Substitutions in a minibinder against a tetratricopeptide repeat protein

The surface covered by the binder lay mostly along one helix of a tetratricopeptide repeat protein from an unclassified Rathayibacter. It mixed aliphatic side chains with arginines and a glutamate, and the 66-residue minibinder rested on it through its second and third helices. Nothing here was measured in a laboratory: the structures and the effects on binding were all predicted by computation.

Target sequence, possibly a single domain of the protein: MAEFSAPVENVDAASAAVLIRRGVALRELGVIEGALEAFDRVVRPTVTSARPVELRAEALLERASTLLSDGRTAPARRDLERVLSRNPDSAAAHELLAVTGR

Starting binder sequence: MSIEEIKDLDELFEYVKKIYENGIHKSNDDLYERIEKLEKLHKDNPEKNKLVAKIFDLIIEIARQQ

This is the structural model for those sequences.
Amino acid sequence: MAEFSAPVENVDAASAAVLIRRGVALRELGVIEGALEAFDRVVRPTVTSARPVELRAEALLERASTLLSDGRTAPARRDLERVLSRNPDSAAAHELLAVTGR
Amino acid sequence: MSIEEIKDLDELFEYVKKIYENGIHKSNDDLYERIEKLEKLHKDNPEKNKLVAKIFDLIIEIARQQ
């Protein structure tokens, strides 16, 4: 398990991983807006953040899944299309897009 | 132990574990609010914030067992 280290950039990567887990946990608790906020913090650009591309993609997938569970298909589709723009072979993104039914 | 008696993240971790081991959860909103308060209180203590991740992992694991 990674630990927090205030003076190094791994803090931002570790924070992104924790934010994704927070969002998933909040979704399981039914706290949908809190989950979306957590994923948004990973997805949006920041002045000092050096988040790995993989974590941003994971957050987009999780945000899309959460949006779909809340019936918000259009924003979910936009998140999934962002995932596919960088990784066209993402099975998770294709599966979630199929759920949107267009 | 009631949720308002929880003073730090270590106690919150044990509280969450006890509730989910018994399969009883009275209010998800109360748990969420308490987590946020303790996160804010300990935001500058990396060791305490490691428990936040473990609490989230525990919640996820239990919810998926069903």

In the starting model, the binder's third helix placed F56, I59 and I60 around target A25, with salt bridges from binder D57 to target R21 and from binder R64 to target E28. The second helix reached target R22, L26, L29 and V31. Every substitution was made in the binder, and each design was compared with the incumbent, the best design up to that point.

1. I59M replaced a third-helix isoleucine that lay against target A25 and L29. The substitution was predicted to be deleterious, and the starting design remained the incumbent. The complex could not be modelled with confidence, so the contacts of M59 were unknown. A long, flexible methionine may have fitted this nonpolar spot less well than the compact, branched isoleucine.

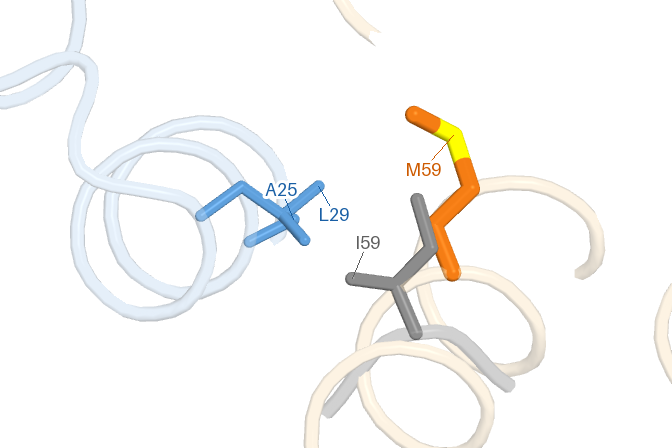
Binder substitution I59M beside target A25 and L29, with the old side chain in gray, the new one in orange and target residues in blue. In every panel, a dashed line is a polar contact in that particular model; the text counts only contacts that most of the models share.

2. D57N removed the charge from a third-helix aspartate that formed a salt bridge with target R21. A predicted loss followed, and no dependable binding arrangement emerged. Asparagine is about the size of aspartate but cannot form an ion pair, so a weaker attraction to the arginine was a plausible cause.

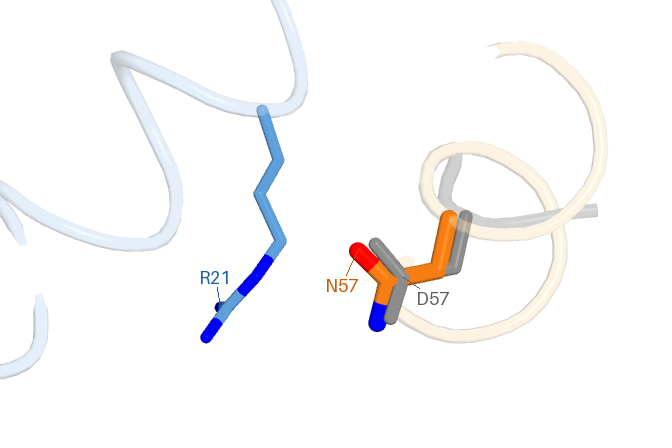
Binder substitution D57N next to target R21.

3. N45A altered a loop residue with no regular target contact, while F56Y added a hydroxyl to a third-helix ring resting on target R21, R22 and A25. Together they gave a predicted gain, and this design became the incumbent. The binder shifted on the target: Y56 kept the old contacts, reached V18 and hydrogen-bonded to R22. Binder N49 also met V18, while binder N28 ceased to pack against target L29. Tyrosine plausibly suited a site offering both aliphatic carbon and a polar arginine tip, but its effect could not be separated from that of A45, which still had no regular contact.

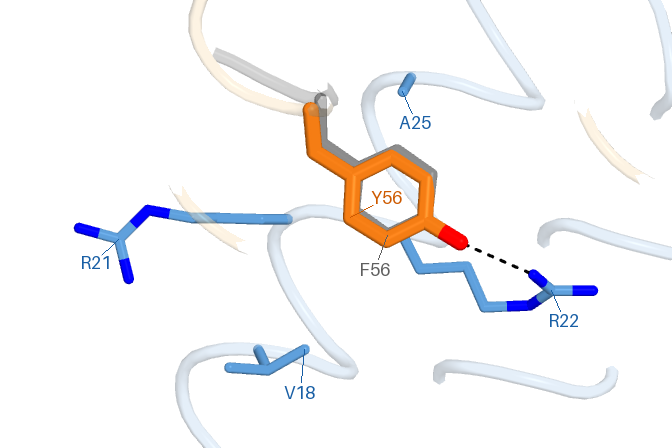
Binder substitution F56Y among target V18, R21, R22 and A25.

4. K26I changed a loop lysine that grazed target L29 and G30, and N49V changed a third-helix asparagine lying against target V18. The pair was predicted to be neutral and was not carried forward. I26 made no consistent contact, whereas V49 touched both A14 and V18. A small nonpolar residue seemed acceptable at position 49, although opposing effects of the two substitutions could have cancelled.

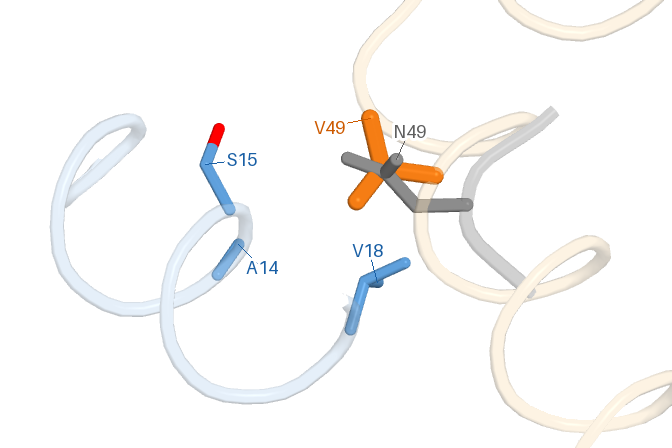
Binder substitution N49V near target A14, S15 and V18.

5. K26R exchanged the same loop lysine, at the fringe of target L29 and G30, for arginine. With it, D57E lengthened the acid that packed and paired with target R21. The result was a predicted loss, and the incumbent stood. R26 had no lasting contact, but E57 preserved both the packing and the salt bridge, so the contacts did little to explain the outcome. Keeping both charges was not sufficient, and either substitution could have been responsible.

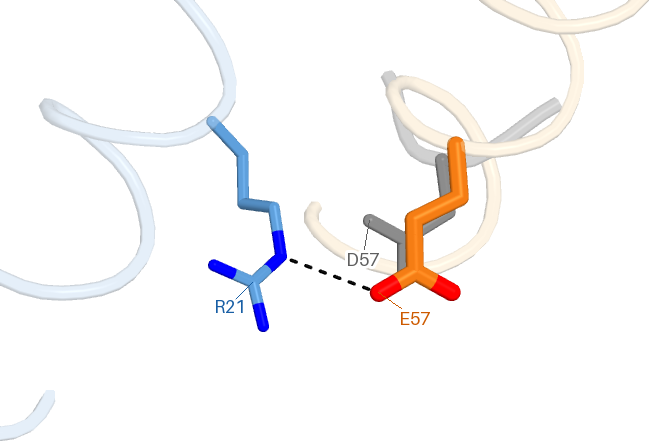
Binder substitution D57E alongside target R21.

6. I60W and R64Y put aromatic rings on successive turns of the third helix. I60 had covered target V24 and A25, and R64 had formed a salt bridge with target E28 while lying near the like-charged R27. The combination was predicted to be strongly deleterious and was discarded. The model gave no reliable placement of the binder. Tryptophan may have been too bulky for its site, and tyrosine could not replace the ion pair, but the design did not distinguish these explanations.

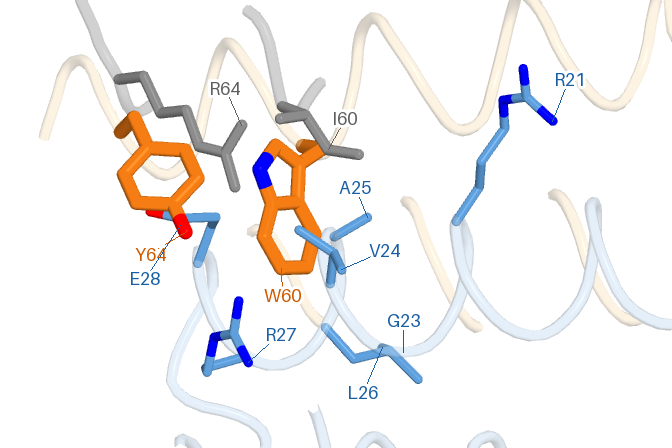
Binder substitutions I60W and R64Y near target V24, A25, R27 and E28, with the variant superimposed on the earlier design's pose.

7. I35V removed a methyl group from a second-helix residue that had no persistent contact with the target. It produced a large predicted gain and was adopted in the new incumbent. V35 had no persistent contact either, but binder N28 and A63 now lay against target L29, while binder Y56 and I59 drew away from target A25. The effect appeared to be indirect, perhaps arising from a change in how the binder's helices settled together.

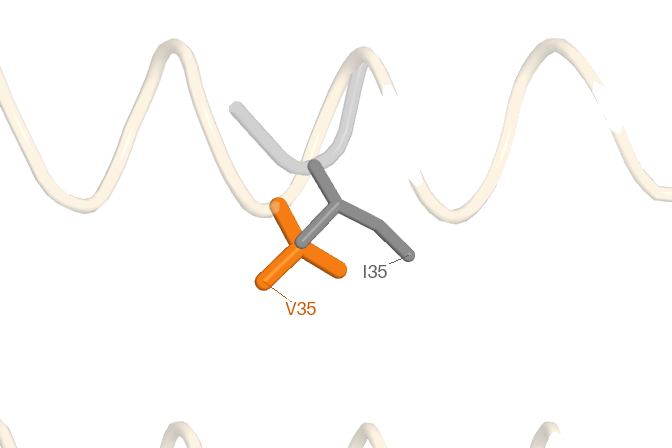
Binder substitution I35V, with no target residue close enough to be drawn.

8. Y56D put a short acid in place of the tyrosine that rested on target V18, R21 and R22 and hydrogen-bonded to R22. The predicted loss was large, and the tyrosine stayed. No trustworthy complex was obtained. An acid might seem a natural partner for neighboring arginines, but aspartate probably could not replace the broad ring that covered the valine and the arginines' aliphatic stems.

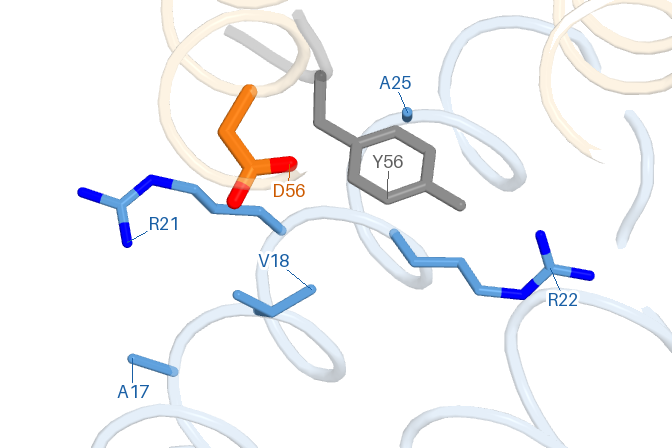
Binder substitution Y56D near target V18, R21, R22 and A25, with the variant overlaid on the earlier design's pose.

9. Y56F removed the hydroxyl that bonded to target R22 from the ring covering V18, R21 and R22, and I60V shortened the residue over target V24 and A25. This design was predicted to be neutral, leaving the incumbent in place. F56 lost the hydrogen bond but kept the packing and added A25, while V60 retained both partners. Elsewhere, binder L31 met target L29, binder E39 paired with R22, and binder A63 left target E28 and L29. The ring at position 56 therefore seemed to matter more than its hydroxyl, though the other changes may have compensated.

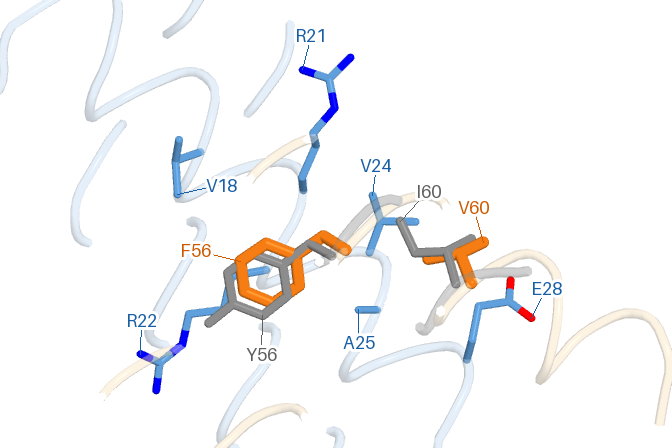
Binder substitutions Y56F and I60V facing target V18, R21, R22, V24, A25 and E28.

10. Y56E introduced a longer acid at the tyrosine that lay across target V18, R21 and R22 and hydrogen-bonded to the last of these. The substitution was predicted to be strongly deleterious and was dropped. As with aspartate, the binder's position was left uncertain. The extra reach did not rescue a carboxylate here, which supported the inference that the site favored an aromatic surface over a complementary charge.

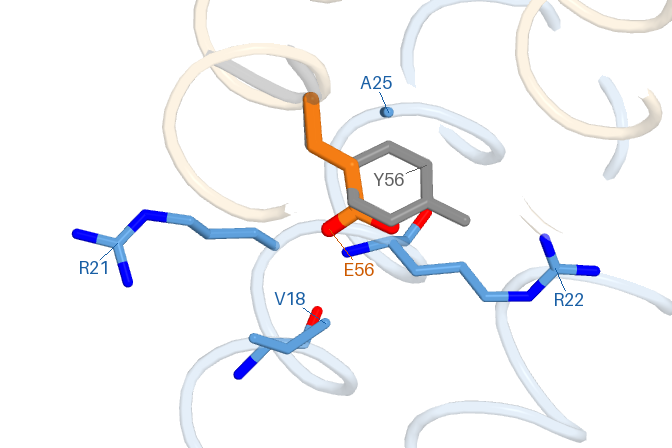
Binder substitution Y56E near target V18, R21, R22 and A25, with the variant placed on the earlier design's pose.

11. I6V trimmed a loop residue near the binder's N-terminus that made no regular contact with the target. It was predicted to be beneficial, and the design took over as incumbent. V6 also stayed off the interface, but the second helix engaged more fully: binder L31 packed against target L29, V35 met target L26, and E39 formed a salt bridge with target R22. Binder A63 withdrew from target E28 and L29. This redistribution may have accounted for the gain, although the contacts did not show how position 6 caused it.

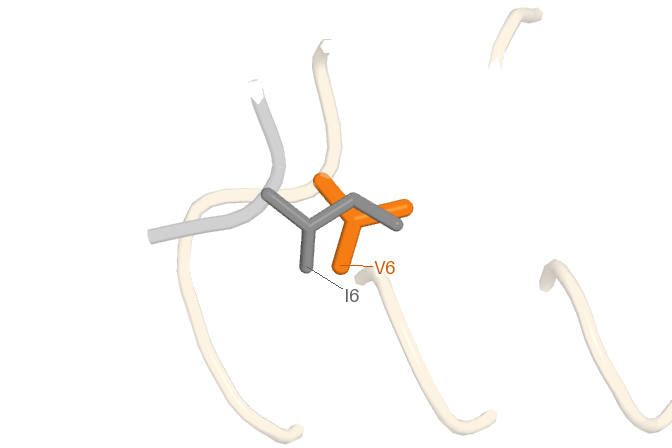
Binder substitution I6V, which had no target residue near enough to show.

12. H25P replaced a histidine with no consistent target contact, in the loop before the second helix. A large predicted loss ruled it out. P25 only brushed target L29, while binder N28 and L31 lost their packing against that leucine and V35 left target L26. Binder I59 and A63 picked up contacts with target L29 and E28, respectively. Proline restricts the backbone, and it may have reshaped the loop enough to unseat the adjoining helix.

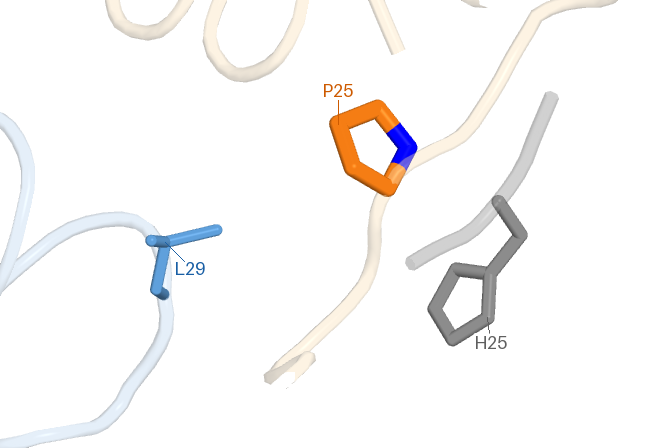
Binder substitution H25P near target L29, with the old binder superimposed on the new pose.

13. N28K changed a second-helix residue lying against target L29, and E61K reversed the charge of a third-helix residue with no regular target contact. The pair was predicted to be deleterious, so neither was kept. K28 still touched L29, K61 found no steady partner, and binder A63 regained target E28. However, binder L31, V35 and D57 stopped packing against target L29, L26 and R21, respectively. Added positive charge may have been unwelcome near an arginine-rich surface, but neither lysine was tested alone.

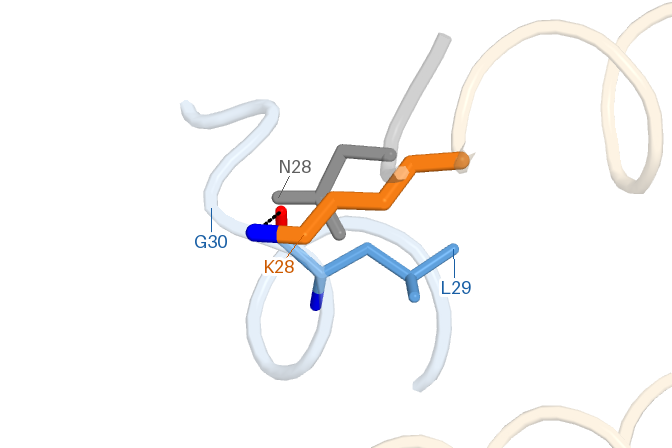
Binder substitution N28K near target L29 and G30, with the old binder overlaid on the new pose.

14. N49L replaced the third-helix asparagine that now touched target A14 and V18. The outcome was a large predicted loss, and the incumbent held. L49 kept both contacts and added S15, while binder E39 and P46 reached target V18 and V11. At the other end of the site, binder N28 and L31 left target L29, and binder Y32 moved from L26 to L29. Since valine had appeared tolerable here, the longer leucine may have tilted the binder, adding local contact at the expense of packing farther away.

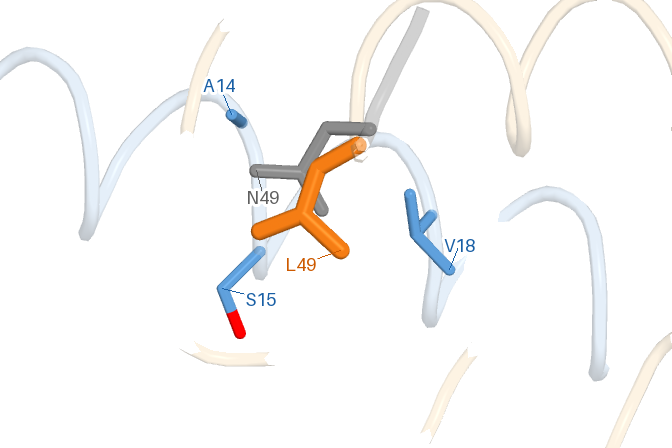
Binder substitution N49L against target A14, S15 and V18.

15. H42V replaced a second-helix histidine that made only glancing contact with target V18. It was predicted to be strongly deleterious and was not retained. V42 made no consistent contact with the target, but so small a change at the interface hardly explained the result. Valine's modest helix propensity, or the loss of a role for histidine within the binder, might have contributed.

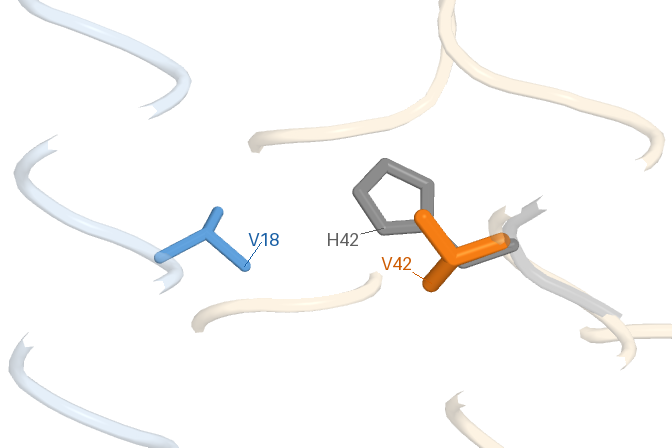
Binder substitution H42V near target V18.

16. K7R altered a loop residue without a steady target contact, and E39Y replaced the second-helix glutamate paired with target R22. No appreciable change in binding was predicted, and the incumbent was retained. Binder R7 stayed off the interface, while Y39 packed against R22 and hydrogen-bonded to target R41. Binder H42 settled against target V18, and Y56 lost its hydrogen bond to R22. The new interactions may have roughly balanced the lost ones.

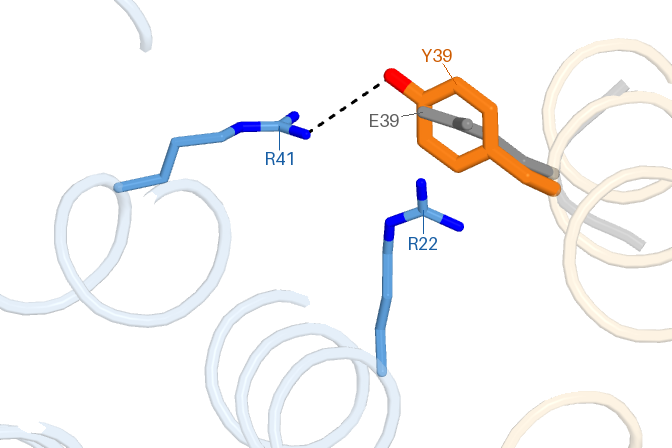
Binder substitution E39Y with target R22 and R41.

The best design overall was design 11, carrying I6V, I35V, N45A and F56Y. It showed a large predicted gain over the starting binder, and its interface was modelled with confidence.

Final binder sequence: MSIEEVKDLDELFEYVKKIYENGIHKSNDDLYERVEKLEKLHKDAPEKNKLVAKIYDLIIEIARQQ

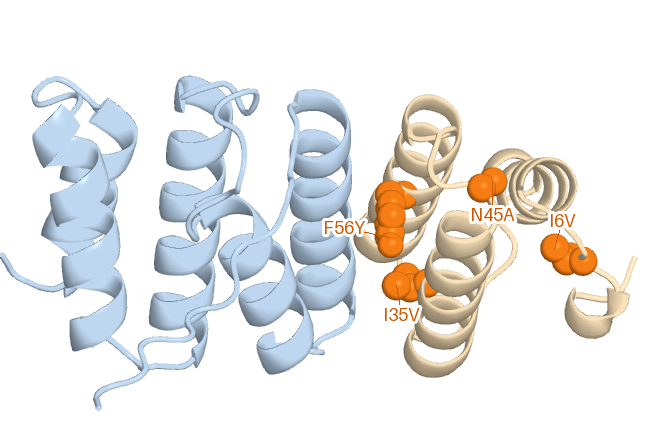
The final complex, with the target in pale blue, the binder in pale orange and the side chains that differ from the start as orange spheres.

The predictions favored an aromatic residue at binder position 56, either tyrosine or phenylalanine, spread across target V18, R21, R22 and A25. Around it they favored a branched aliphatic residue at 60 over target V24 and A25, isoleucine over methionine at 59, and aspartate at 57 opposite target R21. Binder R64 paired with target E28, although its contribution was never isolated. Binder E36 and E39 paired with target R22, and tyrosine appeared tolerable at 39. Asparagine or valine suited position 49, beside target A14 and V18.

On the second helix, binder N28, L31, Y32 and V35 covered the nonpolar patch of target L26, L29 and V31, and several predicted losses coincided with disruption of this packing. Valine was preferred to isoleucine at positions 6 and 35, apparently through indirect effects. The predictions disfavored acids at 56, asparagine at 57, leucine at 49, proline at 25 and valine at 42, as well as the pairs I60W with R64Y, K26R with D57E, and N28K with E61K.